The binder covers a helical surface of the ECF RNA polymerase sigma factor SigW from Clostridia, where hydrophobic side chains lie among polar and charged ones.

Target sequence: MSKNLIRSVKNGNADIAEKIVTENYESIYKYCYWKIGNGEEAQDITQEVFLRFMKNIDTYSDQGKPKAFLYTIAKNLCINWSKKHKVDCLDTATEILDLSASEMINQIPDKILLENLVKKLPIEQQEVIVLRYGHELKINEIAVIVGTSRFTVRYRIKLALSALKNKLSRSDFVEKEPRRQLT

Starting design, a 70-residue minibinder: SRARRLLARWVFFAEFTLRDAGKEEDQDLVDFFARELEENFEKIKKMGPREAFRFFLRLFFKFLKRLAAR

A model of the two together, with the target as the first chain:
């Protein structure tokens, strides 16, 4: 394992790995915070994610999917943390990920209202919406992370968007066509 | 205290890397890495968590580059 890390540096892969870690740090922290609701613990878990990524850098190089690998480690560490502390998961988190990056979500000016509506979704729907629009992950990456098929991920997104659309149609918000970015 | 634990984690990871690679004669590189961390410890304590991690990460990659060049 560590021999492969030295070999990766000799092959110039260290610069790529440094870039991946640097670019994904904030996203992984936001994901961990969303899962566990504690800033200091989320920072500790985030650091462990990247240490484990470094230990397994050859596995990543062979697969070419760094985000799916990072988020899978993060999900597993957050699950283990929750079991150890017997914590109710998302209902205690006060900060949900910034969802304004998606085209659909940019049409909704009240981020606090949207975050509250997402919290009311079934947990599997919350997860795919947050990963898809909060983290801009691709459908195939989300399927790996949540451990299901791409078809099931698309279906959960469809259900989540439909539920959000129904709740927003009873408000002052103007709805737009939200489904053109489902890949 | 948390900064101290993180520093210890990085030094341990550098030592593990050296031993697992079979490069025990290059212990001076781990010692140098550890000294760089200790010399910057008070500065690291004042950093936010993301900045501290990036500082540790950059020093660790310098250690790896030095180790790989041997």
């Amino acid at each position: 394992m560590s021999k492969n890390l030295i070999r990766s540096v000799k092959n110039g892969n260290a610069d790529i790995a440094e870039k991946i870690v640097t670019e994904n740090y904030e996203s992984i922290y936001k994901y961990c915070y969303w899962k566990i609701g504690n800033g200091e613990e989320a920072q500790d878990i985030t650091q462990e994610v990247f240490l484990r990524f470094m230990k397994n850098i050859d596995t990543y190089s062979d697969q070419g999917k760094p985000k799916a690998f990072l988020y899978t480690i993060a999900k597993n560490l957050c699950i283990n943390w929750s079991k150890k502390h017997k914590v109710d998961c998302l209902d205690t988190a006060t900060e949900i990920l910034d969802l304004s990056a998606s085209e659909m979500i940019n049409q909704i000016p009240d981020k606090i209202l949207l975050e509250n509506l997402v919290k009311k979704l079934p947990i599997e729907q919350q997860e795919v919406i947050v990963l898809r629009y909060g983290h801009e992950l691709k459908i195939n990456e989300i399927a790996v992370i949540v451990g299901t098929s791409r078809f099931t991920v698309r279906y959960r997104i469809k259900l989540a968007l439909s539920a959000l659309k129904n709740k927003l149609s009873r408000s002052d918000f103007v709805e737009k066509e939200p489904r053109r970015q489902l890949t | 205290s948390r900064a101290r634990r993180l520093l210890a984690r990085w030094v341990f990871f550098a030592e593990f890397t050296l031993r697992d690679a079979g490069k025990e004669e290059d212990q001076d590189l781990v010692d140098f890495f550890a000294r760089e961390l200790e010399e910057n410890f008070e500065k690291i304590k004042k950093m936010g968590p993301r900045e501290a991690f990036r500082f540790f990460l950059r020093l660790f990659f310098k250690f790896l580059k030095r180790l790989a060049a041997r």

All structures and binding effects described here were computed, and none were measured.

The first mutant carried F to V at position 60, in binder helix 3, where the ring had rested against target L5. The swap was predicted to weaken binding greatly. No reliable bound arrangement emerged, so any reason was an inference, but V may have been too short to fill the ring's space.

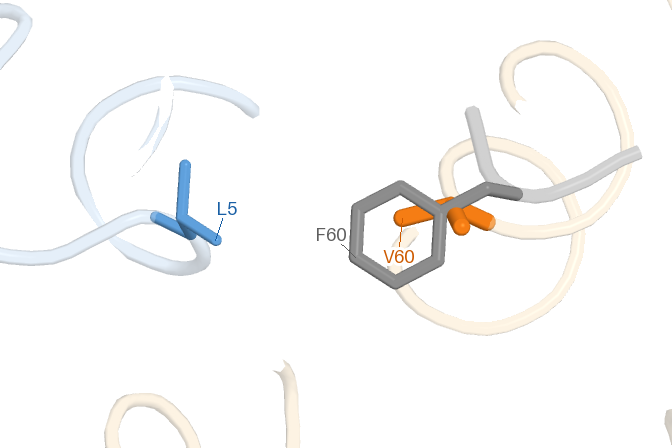
F to V at position 60 beside target L5, with the old side chain gray, the new one orange and target residues blue. In every panel, a dashed line is a polar contact in that particular model; the discussion ignores those that don't recur across predictions.

Next came F to A at position 61, removing a ring that touched target A14, A17 and M54. Predicted binding was about unchanged, and the starting design remained the current lead. The small side chain only grazed target A14, while binder F53 gained contact with target L51, perhaps offsetting the loss.

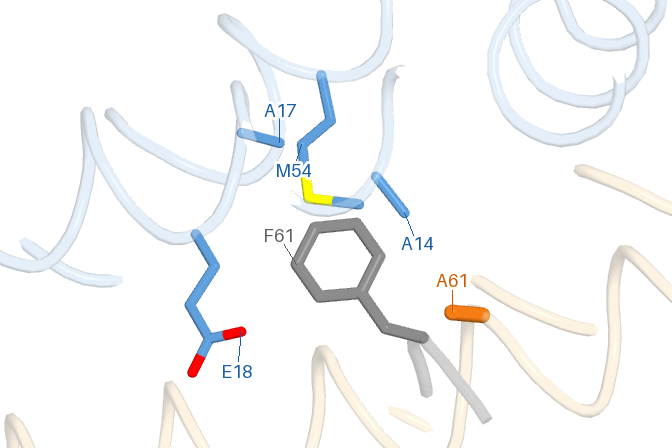
F to A at position 61, with target A14, A17, E18 and M54.

L to F at position 57 replaced a helix 3 side chain lying against target E18 and V21. This mutant was predicted to bind more weakly. Its placement on the target was uncertain; a rigid ring may have fitted poorly where L had sat.

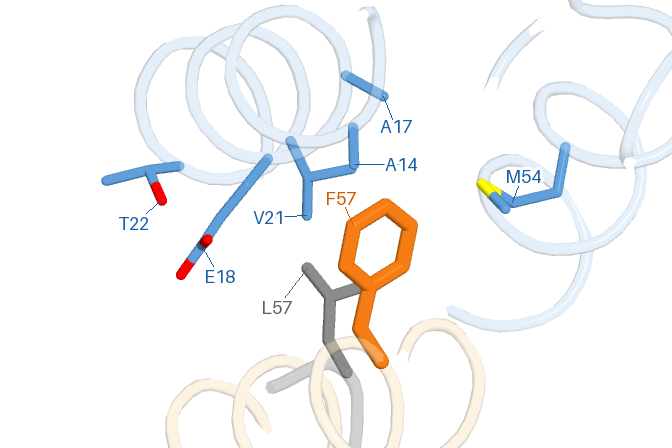
L to F at position 57, near target E18, V21 and M54.

In binder helix 1, F to N at position 13 exchanged a ring that met target L51, M54 and K55. Predicted binding weakened sharply. The complex could not be modelled with confidence, but a small polar amide was probably a poor cover for this largely nonpolar patch.

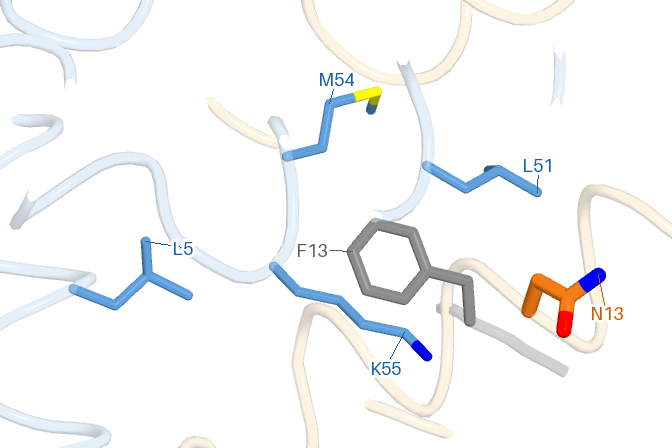
F to N at position 13, with target L5, L51, M54 and K55.

R to L at position 50 altered a helix 3 residue that leaned on target Y25. The mutant was predicted to bind more tightly and became the current lead. L touched the same target ring, plausibly offering it a hydrophobic partner without the cost of partly burying a charge.

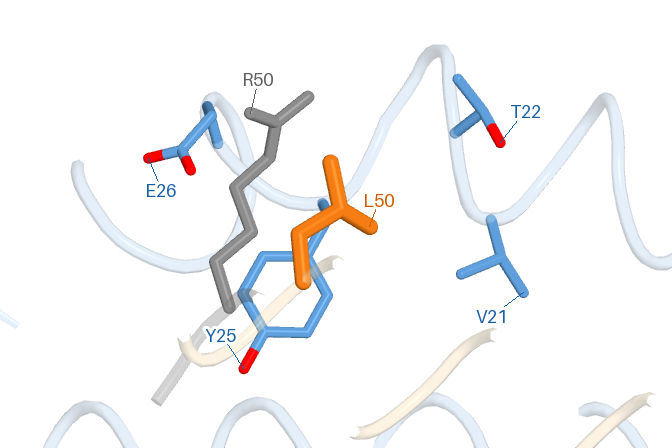
R to L at position 50, with target V21, T22, Y25 and E26.

On that background, P to W at position 49 enlarged a residue that contacted target Y25 and Q43. Much weaker binding was predicted. W reached target Y29, Q43 and T46, and helix 1 gained contacts, but binder R54 lost its salt bridge to target E18 and hydrogen bond to target T22. The bulky ring may have shifted the binder out of register.

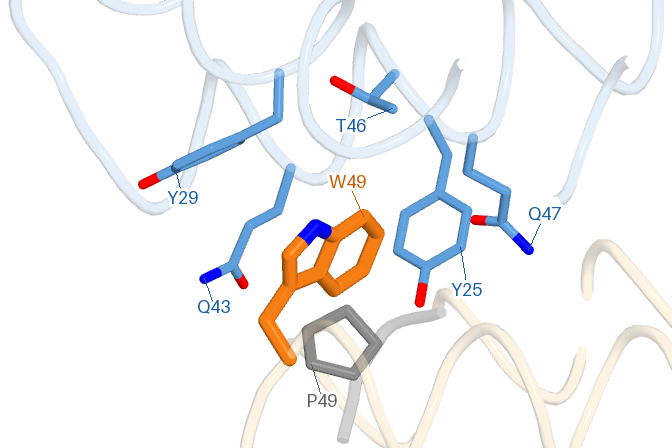
P to W at position 49, with target Y25, Y29, Q43 and T46.

A to H at position 21 changed a helix 1 residue that lightly brushed target S2 and I6. The swap was predicted to weaken binding. H only skimmed target I6, and binder R9 lost contact with target L51, suggesting that the added bulk disturbed the helix without finding a partner.

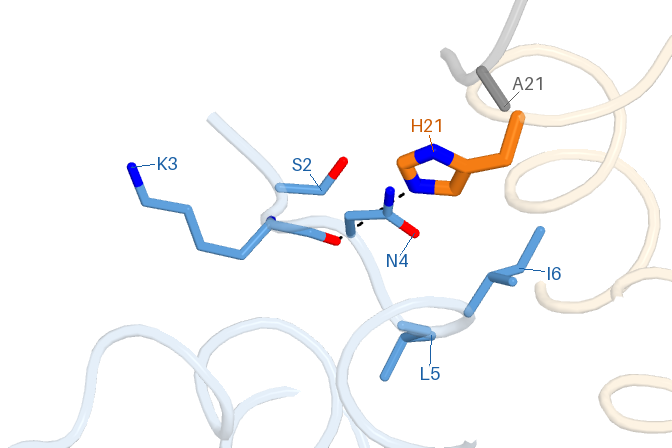
A to H at position 21, beside target S2 through I6.

F to E at position 16, also in helix 1, replaced a ring in marginal contact with target S2 and K55. Predicted binding strengthened, and the swap joined L50 in the current lead. E formed a salt bridge with target K55, although binder R58 lost contact with target E18. An opposite charge apparently suited this spot better than a little-used ring.

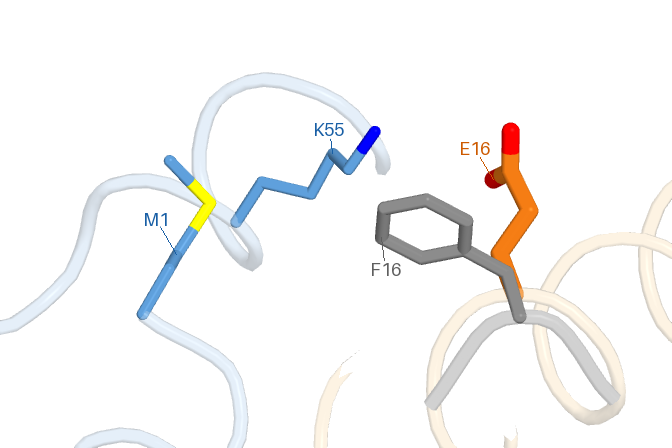
F to E at position 16, with target M1 and K55.

R to A at position 54 truncated the helix 3 side chain that paired with target E18 and hydrogen-bonded to target T22. This mutant was predicted to bind far more weakly. The remaining methyl group made no lasting contact with the target, so losing those polar links was the likely cause.

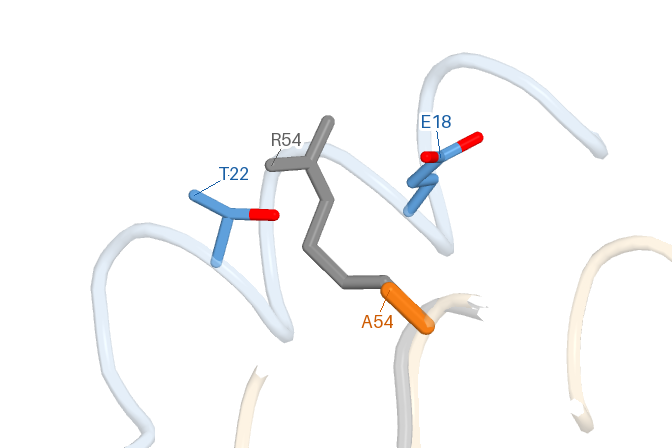
R to A at position 54, with target E18 and T22.

D to P at position 20 changed a helix 1 residue just within reach of target S2 and K55. The prediction was for weaker binding. P made only a glancing contact with target M1, while binder R58 regained target E18. Removing an acid near target K55 may have hurt, and P, lacking a backbone NH, could also have distorted the helix.

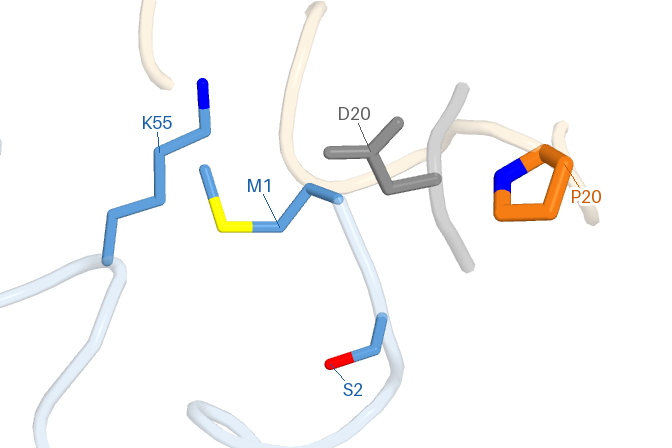
D to P at position 20, with target M1, S2 and K55.

P to I at position 49 put a branched side chain where P had met target Y25 and Q43. It was predicted to weaken binding. Both contacts persisted, but binder F61 came away from target M54. As with W, replacing the compact P seemed to affect the fit farther along helix 3.

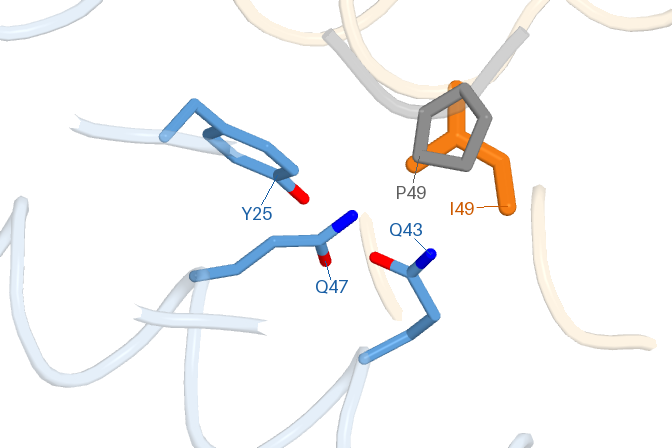
P to I at position 49, with target Y25, Q43 and Q47.

F to L at position 53 removed a helix 3 ring nestled among target V21, Y25, Q47 and F50. Predicted binding became far weaker. L touched target Y25, T46 and Q47 but no longer V21 or F50, and binder R54 and L57 both lost interactions with target E18. The full ring was probably needed to fill this pocket and seat the helix.

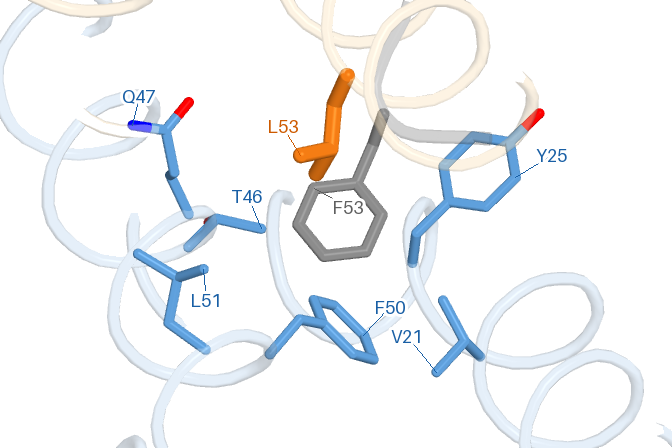
F to L at position 53, among target V21, Y25, T46, Q47 and F50.

L to Y at position 57 replaced a side chain that, in the current lead, lay against target E18 and M54. The mutant was predicted to bind more weakly. Y kept both contacts and hydrogen-bonded to the backbone of target A14, but binder F61 lost target M54. Together with the earlier F, this suggested that aromatic rings crowded the site.

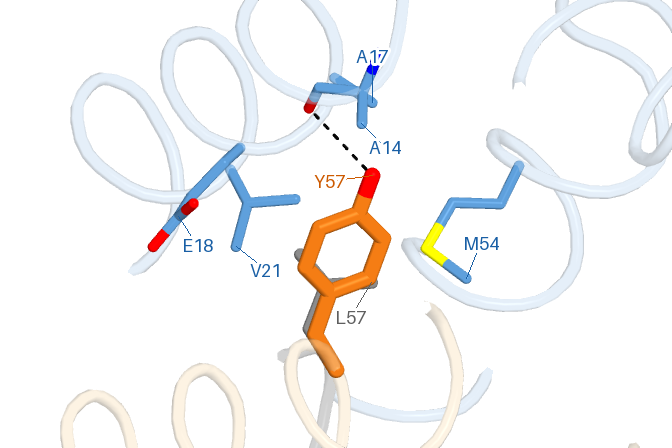
L to Y at position 57, with target A14, E18, V21 and M54.

F to L at position 13 exchanged the ring then resting on target L51 for an aliphatic side chain. Weaker binding was predicted here too. L contacted target K55 instead of L51. Since N had also fared poorly, the position seemed to need the reach of F as well as its hydrophobicity.

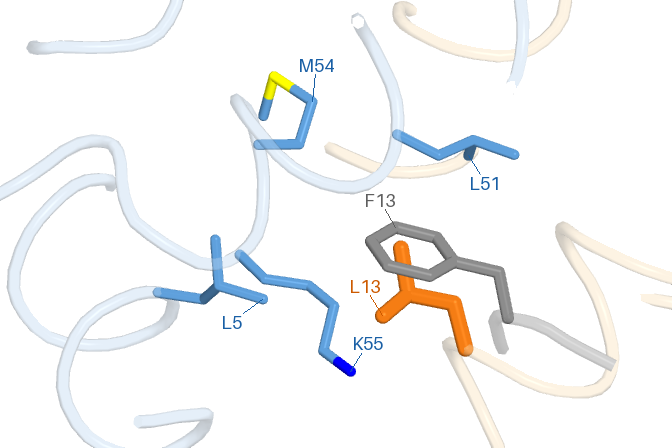
F to L at position 13, with target L5, L51, M54 and K55.

L to M at position 6 altered a helix 1 residue lying against target Q47. The swap was predicted to strengthen binding and was carried into the current lead with L50 and E16. M retained the same partner, while binder P49 lost target Y25. The contacts did not explain the gain, though a flexible, unbranched chain may have fitted more easily.

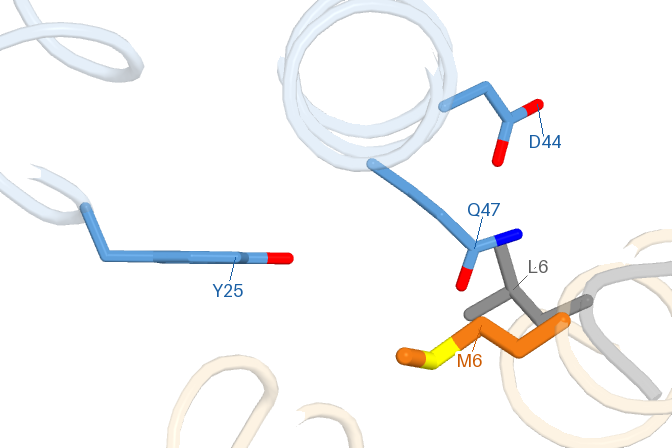
L to M at position 6, with target Y25, D44 and Q47.

E to K at position 16 reversed the charge of a residue that by then only brushed target S2 and K55. This mutant was predicted to bind more weakly. The new positive charge sat close to target K55, and binder W10 lost its hydrogen bond to target Q47. Repulsion was a likely cause, consistent with the earlier advantage of E over F.

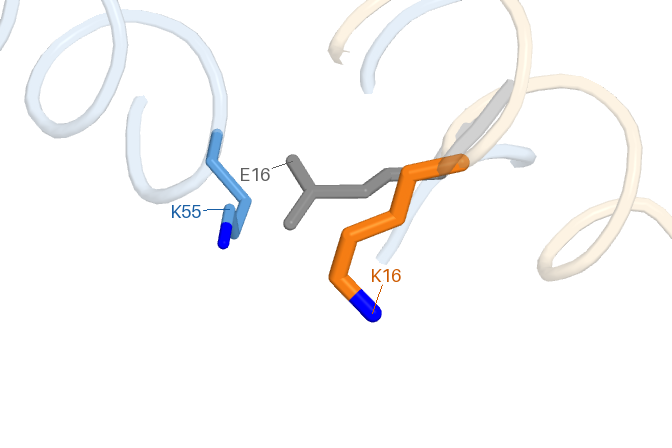
E to K at position 16, beside target K55.

D to L at position 20 replaced an acid that sat against target S2. The swap was predicted to weaken binding. Although a backbone hydrogen bond linked L to target S2 and binder A68 reached target K10, binder W10 again lost its hydrogen bond to target Q47. Both L and P had removed a charge that may have suited this polar edge.

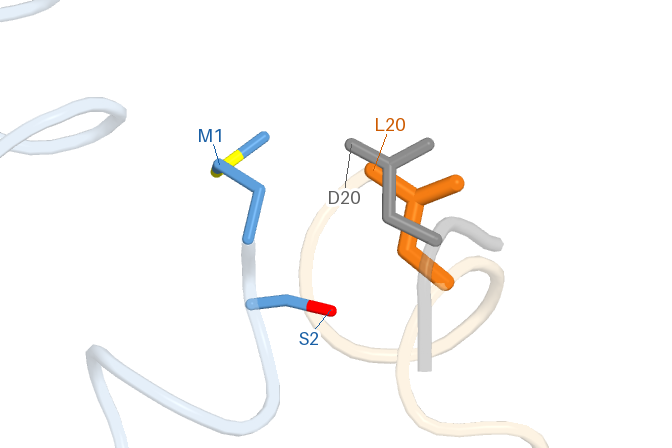
D to L at position 20, with target M1 and S2.

The best design overall combined L to M at position 6, F to E at position 16 and R to L at position 50. It was predicted to bind far more tightly than the start, with a confidently modelled interface.

Final sequence: SRARRMLARWVFFAEETLRDAGKEEDQDLVDFFARELEENFEKIKKMGPLEAFRFFLRLFFKFLKRLAAR

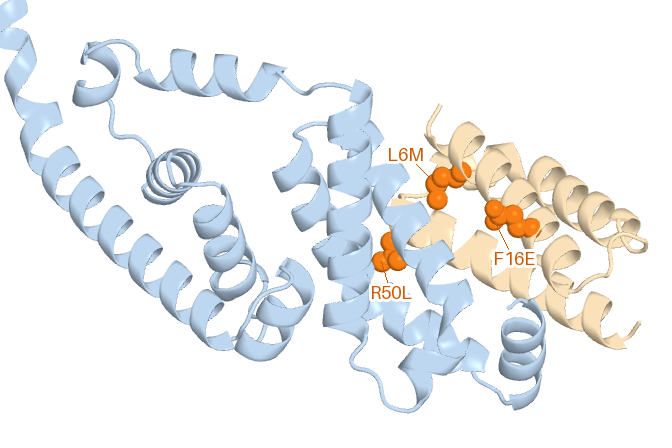
The final complex, with the target pale blue, the binder pale orange and the side chains that differ from the start as orange spheres.

For this target, the predictions favored a closely fitted hydrophobic core on binder helices 1 and 3. That meant F at position 53 in the pocket of target V21, Y25, Q47 and F50, F at 13 over target L51, and F at 60, which met target L5 at first and M54 in the final model. They also favored L at 57, L at 50 against target Y25, M at 6 against target Q47, and compact P at 49. The ring at position 61 appeared dispensable in the starting design.

Around that core, the predictions favored complementary polar groups: binder R54 facing target E18 and T22, binder E16 near target K55, and binder D20 beside target S2. They disfavored shrinking the rings at binder positions 13, 53 or 60, adding bulk at 21, 49 or 57, truncating R54, placing a positive charge at 16, and putting P or L at 20.